Client: The target is a phosphotransferase system mannitol/fructose-specific IIA domain (Ntr-type) from Peptostreptococcus russellii.

Target sequence: MIVLKKELEGQYDSIKEVYEILSCILQEEGIIKNKQNLISSLIQREELGPVEIMPNFYLPHIKTDEIEDLLIVNVEGFKNNKILFILVPEENFLSYRECVIKIIMKLDEKDFIKKMESSEKILKEYLESIQK

Starting minibinder: MSRKKTKAFKEFEKEMKELMEEIKGGKYLYNFAKSAFDIIYILYPDLTDAEAYNAVLNKIKEMYKKLQ

Predicted structure:
């Protein structure tokens, strides 16, 4: 499980703009190969319905071949929203099944929300601690 | 397989509309439920793990009780 925290610059009107900017960042950092594949997958998921699971909390989620490890990305800078991407690899996803379910079980807890307001290191340590 | 009766579908639809209209968090709970089951389909594409689906279902029921 890879955990990243990203602070976006600028102002955005929709989560789809955030998909474009984040995918660009991930490609520039060498985390993904093809930003358009990731953008298309995220936009295609939006056609199934909204990912705002709580007020001002978005949970974009897809399976993608752009990554080889479970990738959790916490994003700040979309107005006052919290965003947690759950990106599941198409290969070896079986080893992450229980990990992702444990995260889902915690998403509505005050401690989870608080950890998303913390540093990348603190969030990573927390997400690893709930696996026990 | 037989077509489901309109009465059962109408009752489900009515409960969903009441959830969305009656409780401020109702649409967010629906989005949570859909997102959680979408993630389960990603992780279990063959629908073979009843424990995972039941755990998510129980979580959704717990959150629903908190909204009442």
């Amino acid at each position: 499980m890879i955990v990243l925290k990203k602070e976006l610059e600028g102002q955005y009107d929709s989560i789809k703009e955030v998909y474009e900017i984040l995918s660009c960042i991930l490609q520039e950092e060498g985390i993904i190969k093809n930003k358009q594949n990731l953008i298309s997958s995220l936009i295609q998921r939006e056609e199934l319905g909204p990912v705002e699971i709580m007020p001002n909390f978005y949970l974009p989620h897809i399976k993608t071949d752009e990554i080889e490890d479970l990738l959790i990305v916490n994003v700040e800078g979309f107005k006052n929203n919290k965003i947690l991407f759950i990106l599941v690899p198409e290969e070896n996803f079986l080893s992450y099944r229980e990990c992702v379910i444990k995260i889902i079980m915690k998403l509505d807890e005050k401690d989870f929300i608080k950890k998303m307001e913390s540093s990348e290191k603190i969030l990573k340590e927390y997400l690893e601690s709930i696996q026990k | 397989m037989s077509r489901k009766k309109t009465k059962a579908f109408k009752e489900f639809e009515k409960e969903m509309k009441e959830l969305m209209e009656e409780i401020k968090g109702g649409k967010y709970l629906y989005n949570f439920a859909k997102s959680a089951f979408d993630i389960i389909y990603i992780l279990y594409p063959d629908l073979t793990d009843a424990e995972a689906y039941n755990a998510v279902l129980n979580k959704i029921k717990e959150m629903y009780k908190k909204l009442q």

Consultant: Every structure and binding effect discussed here is computed, not measured.

Client: The first step mutates the binder with Tyr28Arg, Asn31Thr, Ile42Thr and Lys59Arg. On the target, Tyr28 covers Glu52 through Pro55, Asn31 meets Pro50 and Glu52, Ile42 touches Ile62, Lys63 and Val88, and Lys59 holds Met105 and Asp108.

Consultant: The modelled interface deteriorates sharply, and the binder shifts. Arg28 and Thr31 lose steady contact, while Thr42 moves to target His61. Arg59 adds a salt bridge to target Glu109 but approaches the like-charged Lys106. Losing the grip on the target's Pro50 to Pro55 loop may outweigh that bridge.

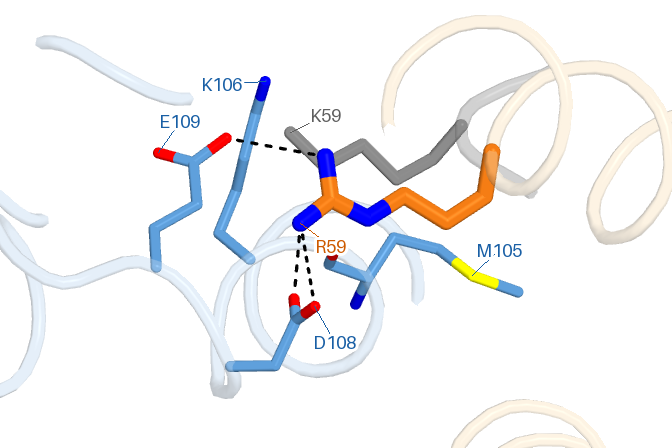
Lys59Arg, with the old binder laid onto the new pose, shows the old side chain in gray, the new in orange, and target Met105, Lys106, Asp108 and Glu109 in blue. Each close-up shows one of several predicted models, with close polar atoms joined by dashes; some don't hold up in repeat predictions, and the text doesn't count them.

Client: What about Pro45Tyr on the starting design? This binder loop proline rests against target Phe93.

Consultant: It is superior by the score and becomes the current lead. Tyr45 has no lasting target contact, but binder Phe32 and Val56 now reach target Ile104, while Leu43 loses its backbone hydrogen bond to target Arg97. Removing a rigid proline may let the helices settle differently.

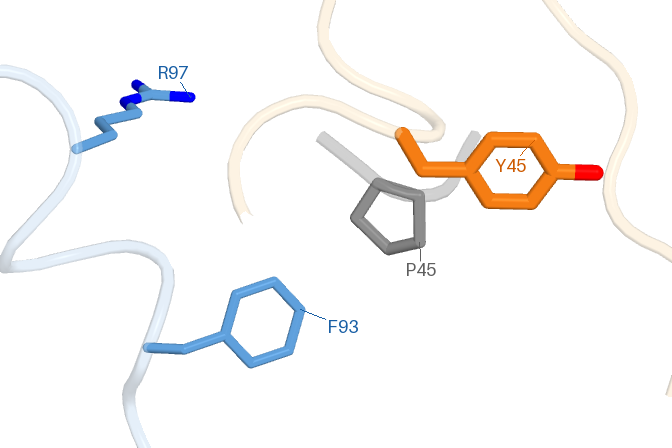
Pro45Tyr is shown with target Phe93 and Arg97.

Client: Next come Tyr28Leu, Ser35Ala, Leu43Phe and Ala55Leu. Tyr28 covers the target loop, and Leu43 touches target Arg97 and Val100. Ser35 only brushes the surface around target His61, as Ala55 does Met105.

Consultant: These are expected to hurt badly, and no reliable binding position emerges. Losing one ring and crowding in another could disturb both ends of helix 2, though the mutations cannot be separated.

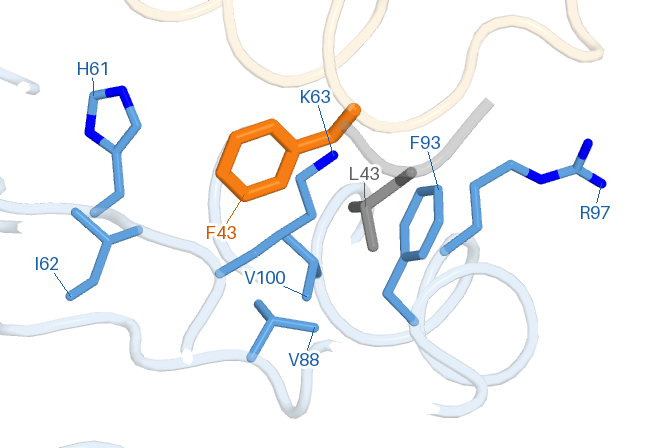
Leu43Phe appears with target residues including Val88, Phe93, Arg97 and Val100.

Client: And Phe32Leu alone? This helix 2 ring lies against target Ile53, Ile104 and Leu107.

Consultant: The modelled interaction gets much weaker. Leu32 retains only Ile53. Leucine is still hydrophobic, but it seems too small to span a patch that joins the target's loop and helix.

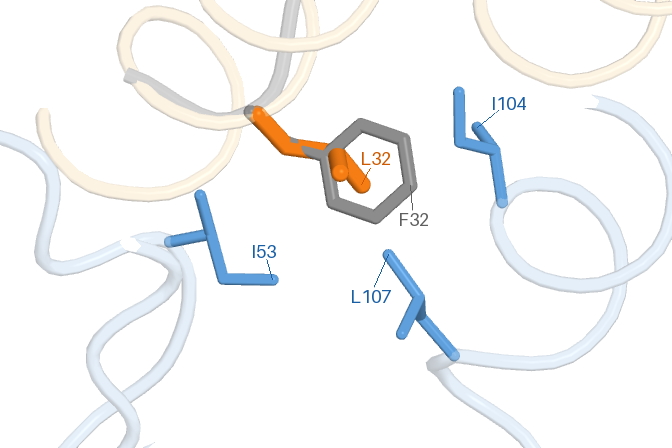
Phe32Leu is drawn beside target Ile53, Ile104 and Leu107.

Client: How do Lys27His, Tyr28Gly, Leu47Trp and Lys59Ile fare? Lys27 and Leu47 graze target Glu52 and Arg97 respectively. Tyr28 covers the target loop, and Lys59 bonds to target Asp108 and the Met105 backbone.

Consultant: They are predicted to be very harmful, leaving the complex's arrangement uncertain. Glycine removes the ring and tends to destabilize helices, while isoleucine can make neither of lysine's polar bonds. Either could contribute.

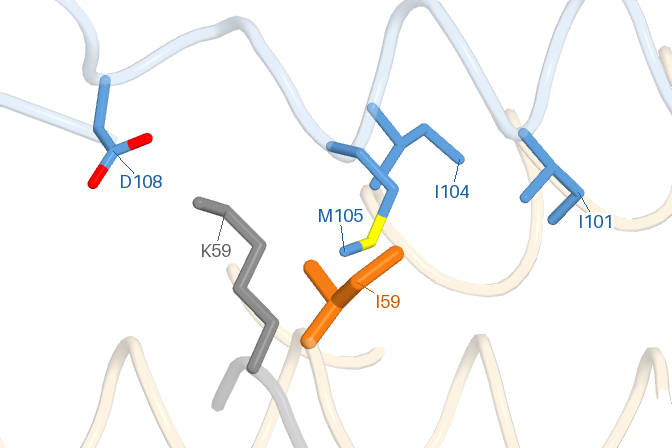
Lys59Ile is laid onto the earlier design's pose, near target Ile104, Met105 and Asp108.

Client: Take Tyr28Leu, Leu43Ile, Leu47Asp and Ala52Ile. Tyr28 still lies over the target loop, Leu43 and, faintly, Leu47 meet target Arg97, and Ala52 touches target Ile101.

Consultant: That design is far inferior by the score. Leu28 loses target Ile53, Asp47 makes no stable contact, and binder Val56 leaves target Ile104. Ile52 keeps Ile101, and Ile43 adds target Val88 and Phe93. Those additions may not make up for poorer coverage of the loop.

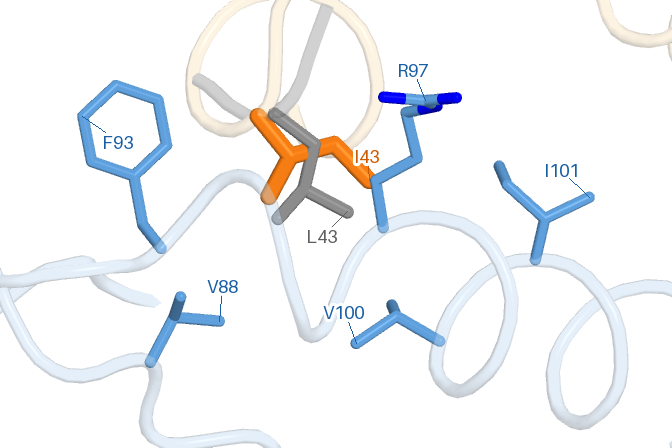
Leu43Ile is shown with target Val88, Phe93, Arg97, Val100 and Ile101.

Client: What of Ser35Thr, Ile42Gln, Ala55Lys and Glu62Arg? Ile42 sits against target Ile62, Lys63 and Val88. Ser35 and Ala55 make only glancing contacts, and Glu62 has no steady partner.

Consultant: The modelled interface deteriorates greatly. Thr35 presses against target Ile53 and His61, Gln42 keeps only the backbone hydrogen bond to target Lys63, and Lys55 and Arg62 skim target Met105. Binder Phe32 and Val56 lose target Ile104. Threonine's extra methyl might wedge the surfaces apart.

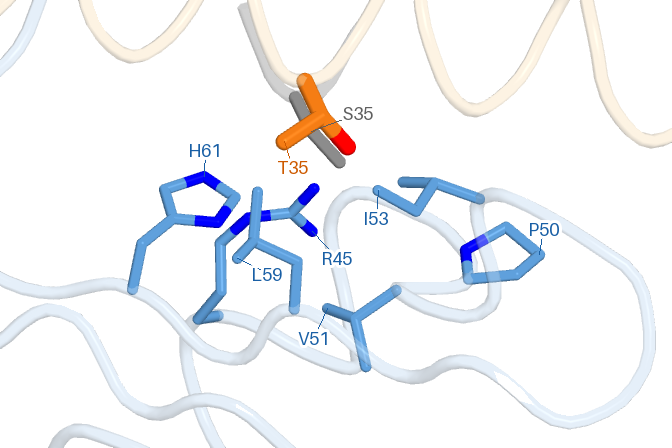
Ser35Thr appears among target residues including Ile53, Leu59 and His61.

Client: Now Ile42Glu, Leu43Phe, Leu47Ser and Ala55Glu. On the target, Ile42 contacts the Lys63 region and Leu43 contacts Arg97 and Val100, while Leu47 and Ala55 hardly engage.

Consultant: The set is expected to hurt a great deal. Glu42 forms a salt bridge with target Lys63, but Phe43 trades Arg97 and Val100 for target Lys63, Val88 and Phe93. Ser47 and Glu55 offer little contact. The ring may fit poorly where leucine sat.

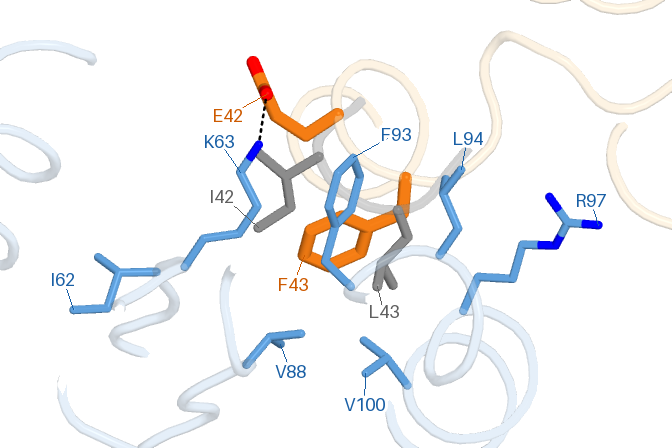
Leu43Phe and Ile42Glu are drawn with target residues including Lys63, Val88, Phe93 and Arg97.

Client: Then Lys27Gln, Asp38Glu, Leu43Val and Met63Leu? Asp38 pairs with target Arg45, and Leu43 meets target Arg97 and Val100. Lys27 and Met63 lightly brush target Glu52 and Asp108 respectively.

Consultant: Here the modelled interaction gets far weaker. Glu38 keeps the salt bridge and hydrogen-bonds to target His61, Val43 adds target Val88, and Leu63 settles against Asp108. Gln27 loses contact, and binder Phe32 and Val56 slip off target Ile104. With so much gained, the contacts don't readily explain the drop.

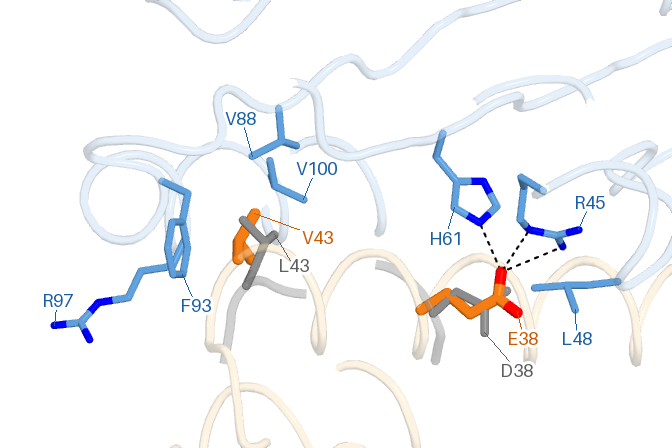
Leu43Val and Asp38Glu are shown with target residues including Arg45, His61, Val88 and Val100.

Client: Consider Ile42Val, Tyr44Arg, Ala55Arg and Val56Leu. Ile42 lies by target Lys63, Val56 touches target Ile104, Ala55 grazes target Met105, and Tyr44 has no consistent contact.

Consultant: The combination is predicted to be highly harmful, with no trustworthy docking. Arg44 could be repelled by nearby target Arg97, or Leu56 could crowd the target helix, but both are guesses.

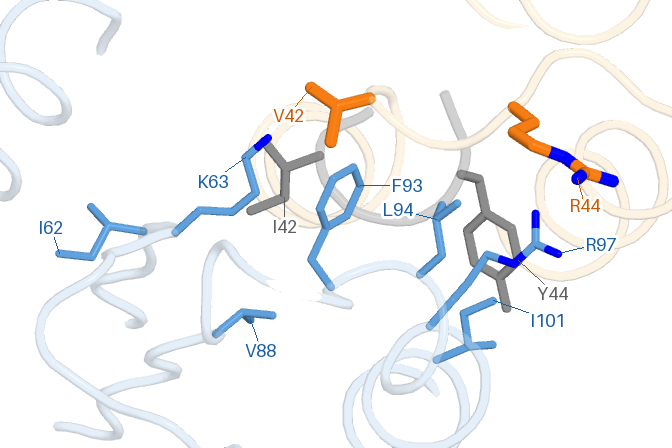
Ile42Val and Tyr44Arg appear with target residues including Lys63, Val88, Arg97 and Ile101.

Client: What happens with Ile40Val, Leu47Ser, Ala55Lys and Glu62Arg? The first three old residues skim target Ile101, Arg97 and Met105 respectively, and Glu62 has no steady partner.

Consultant: The modelled interface improves, making this the current lead. The new side chains remain marginal, and binder Phe32 and Val56 lose target Ile104. However, binder Asp46 gains a salt bridge to target Arg97, while Leu43 regains its hydrogen bond there and reaches target Phe93. The benefit seems indirect, perhaps from reseating the binder loop. Three of these mutations appeared in losing steps, so a set's result need not apply to each member.

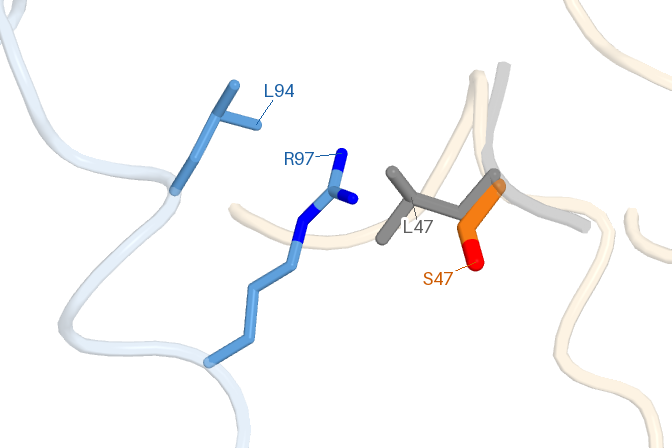
Leu47Ser is drawn near target Leu94 and Arg97.

Client: On that lead, how about Arg3Ser, Tyr28Asp, Ile42Arg and Leu43Ile? Arg3 sits near the like-charged target Arg97, Tyr28 covers the target loop, and Ile42 meets target Lys63. Leu43 touches target Val88, Phe93, Arg97 and Val100.

Consultant: By the score it is far inferior, and the binder moves. Ser3 and Arg42 lack stable contacts, Asp28 retains only target Pro55, and Ile43 slides to target His61 through Lys63. Binder Asn31 also releases the loop. Repulsion may contribute, with Asp28 facing target Glu52 and Arg42 facing Lys63.

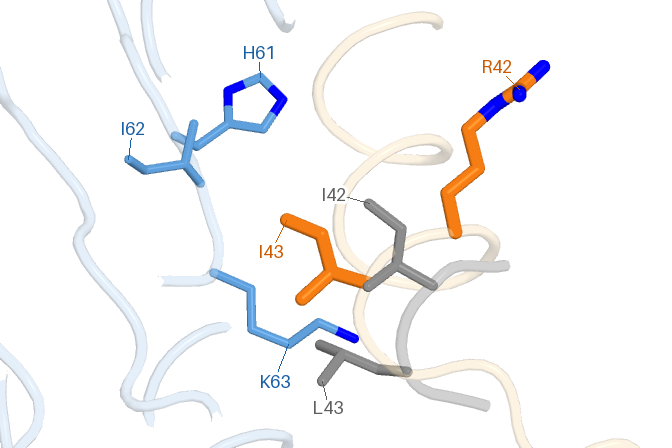
Leu43Ile and Ile42Arg, with the old binder laid onto the new pose, are shown beside target His61, Ile62 and Lys63.

Client: And Tyr30Leu? This helix 2 tyrosine makes no regular contact with the target.

Consultant: It is predicted to be harmless, scoring about the same, and the current lead stays. Leu30 also stays clear, although binder Asp38 gains a hydrogen bond to target His61. The position is probably too far from the interface to matter much.

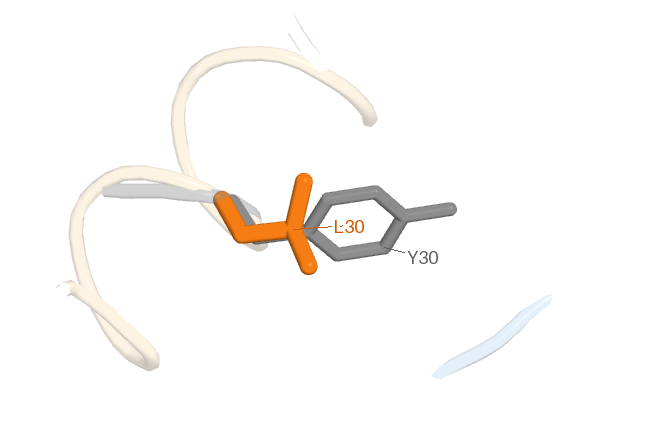
Tyr30Leu has no target residue close enough to be drawn.

Client: What does Ile39Val do? In the middle of helix 2, Ile39 leans on target His61 and Ile104.

Consultant: The modelled interaction gets weaker. Val39 keeps both partners and adds target Val100, while binder Val56 loses target Met105. With one carbon fewer, valine may fill this site less snugly, though the contacts alone don't establish that.

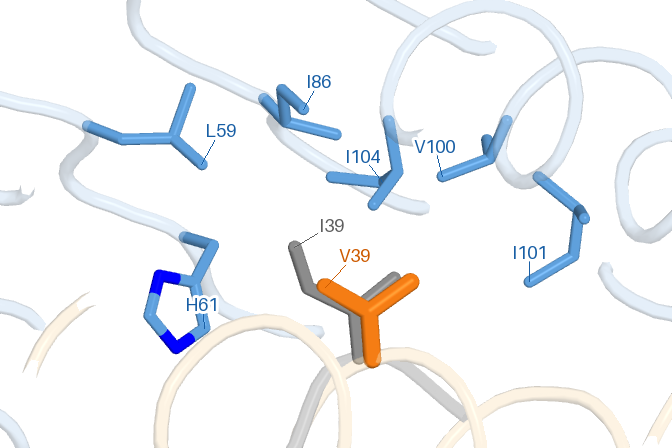
Ile39Val appears among target residues including His61, Val100 and Ile104.

Client: Next are Tyr28Glu, Ser35Arg, Ile39Leu and Leu43Phe. On the target, Tyr28 covers the loop, Ser35 skims Arg45 and His61, Ile39 meets His61 and Ile104, and Leu43 lies between Val88 and Arg97.

Consultant: They are expected to hurt severely, and the binder finds no dependable placement. Glu28 would face target Glu52, and Arg35 would bring bulk and positive charge near target Arg45. No single cause is isolated.

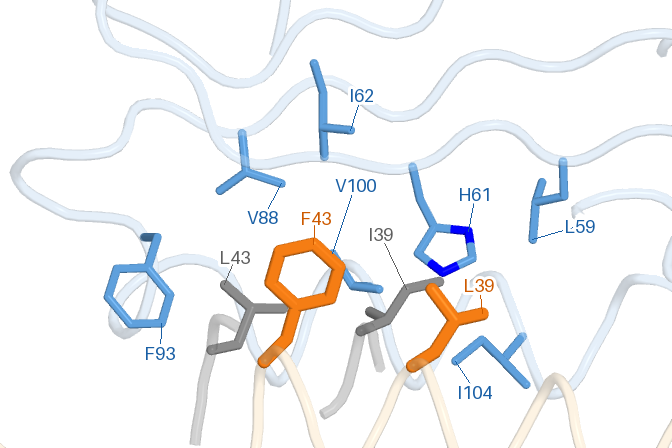
Leu43Phe and Ile39Leu are shown with target residues including His61, Val88, Val100 and Ile104.

Client: How about Ile42Glu, Glu51Lys, Ala52Val and Tyr53Phe? Ile42 touches target Ile62, Lys63 and Val88, while the three helix 3 residues have no steady contacts.

Consultant: This is predicted to be helpful and becomes the current lead. Glu42 keeps the backbone hydrogen bond to target Lys63 and adds a salt bridge, Val52 reaches target Ile101, and Lys51 and Phe53 stay clear. Charge pairing and added hydrophobic contact plausibly both help. Ile42Glu lost earlier in different company, including Leu43Phe, so it cannot take sole credit.

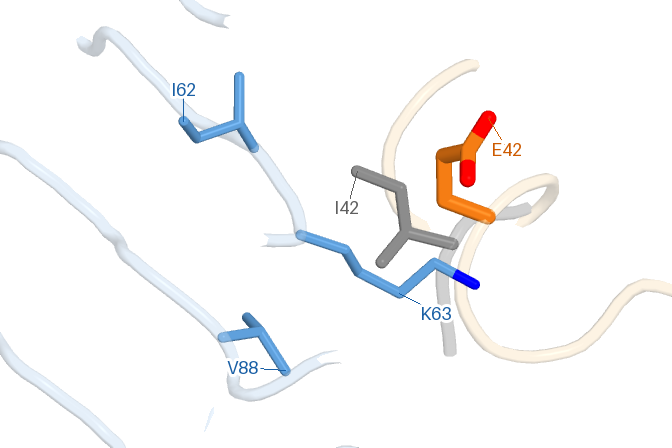
Ile42Glu is drawn with target Ile62, Lys63 and Val88.

Client: And Tyr44Asp, Lys55Arg, Val56Phe and Met63Gln? Tyr44 now lies against target Arg97 and Ile101 and hydrogen-bonds to the Glu98 backbone. Val56 touches Ile101 too, while Lys55 and Met63 graze target Met105 and Asp108.

Consultant: The modelled interface deteriorates drastically, leaving no credible arrangement. Aspartate probably cannot replace the ring's reach and surface, and Phe56 may be too bulky.

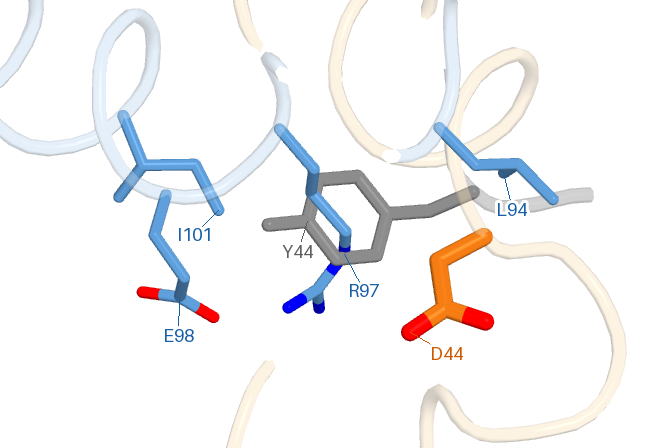
Tyr44Asp is shown with target Leu94, Arg97, Glu98 and Ile101.

Client: Which design is best overall, and what does this target want?

Consultant: The best carries Ile40Val, Ile42Glu, Pro45Tyr, Leu47Ser, Glu51Lys, Ala52Val, Tyr53Phe, Ala55Lys and Glu62Arg. It is far superior to the start by the score, with a confidently predicted interface.

Final sequence: MSRKKTKAFKEFEKEMKELMEEIKGGKYLYNFAKSAFDIVYELYYDSTDAKVFNKVLNKIKRMYKKLQ

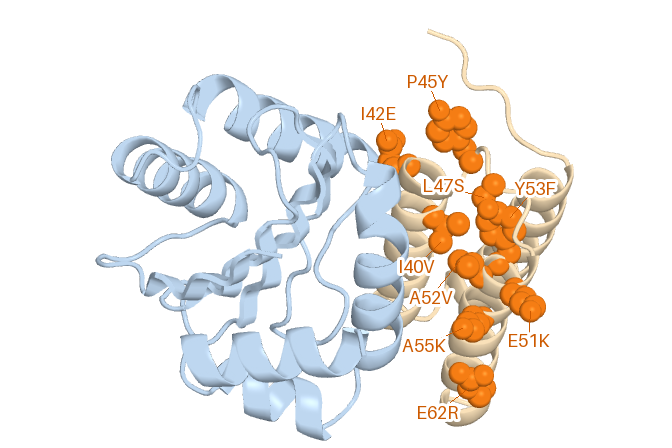
The final complex shows the target in pale blue, the binder in pale orange, and side chains that differ from the start as orange spheres.

Consultant: The predictions favor a well-fitted hydrophobic face on binder helix 2. Single mutations support Phe32 against target Ile53 and Leu107, and Ile39 against His61 and Ile104. Binder Tyr28 over the target loop, Leu43 by target Phe93 and Val100, and a small Ser35 also look important, though they only ever changed in groups. Binder Tyr44, Val52 and Val56 cover target Ile101.

Around that face, the predictions favor complementary charges: binder Asp38, Glu42 and Asp46 meet target Arg45, Lys63 and Arg97 respectively, and binder Lys59 meets target Asp108. They argue against shrinking binder positions 32 or 39 and, less firmly, against removing the ring at 28, enlarging 35 or 56, replacing Leu43, or bringing new like charges against the target.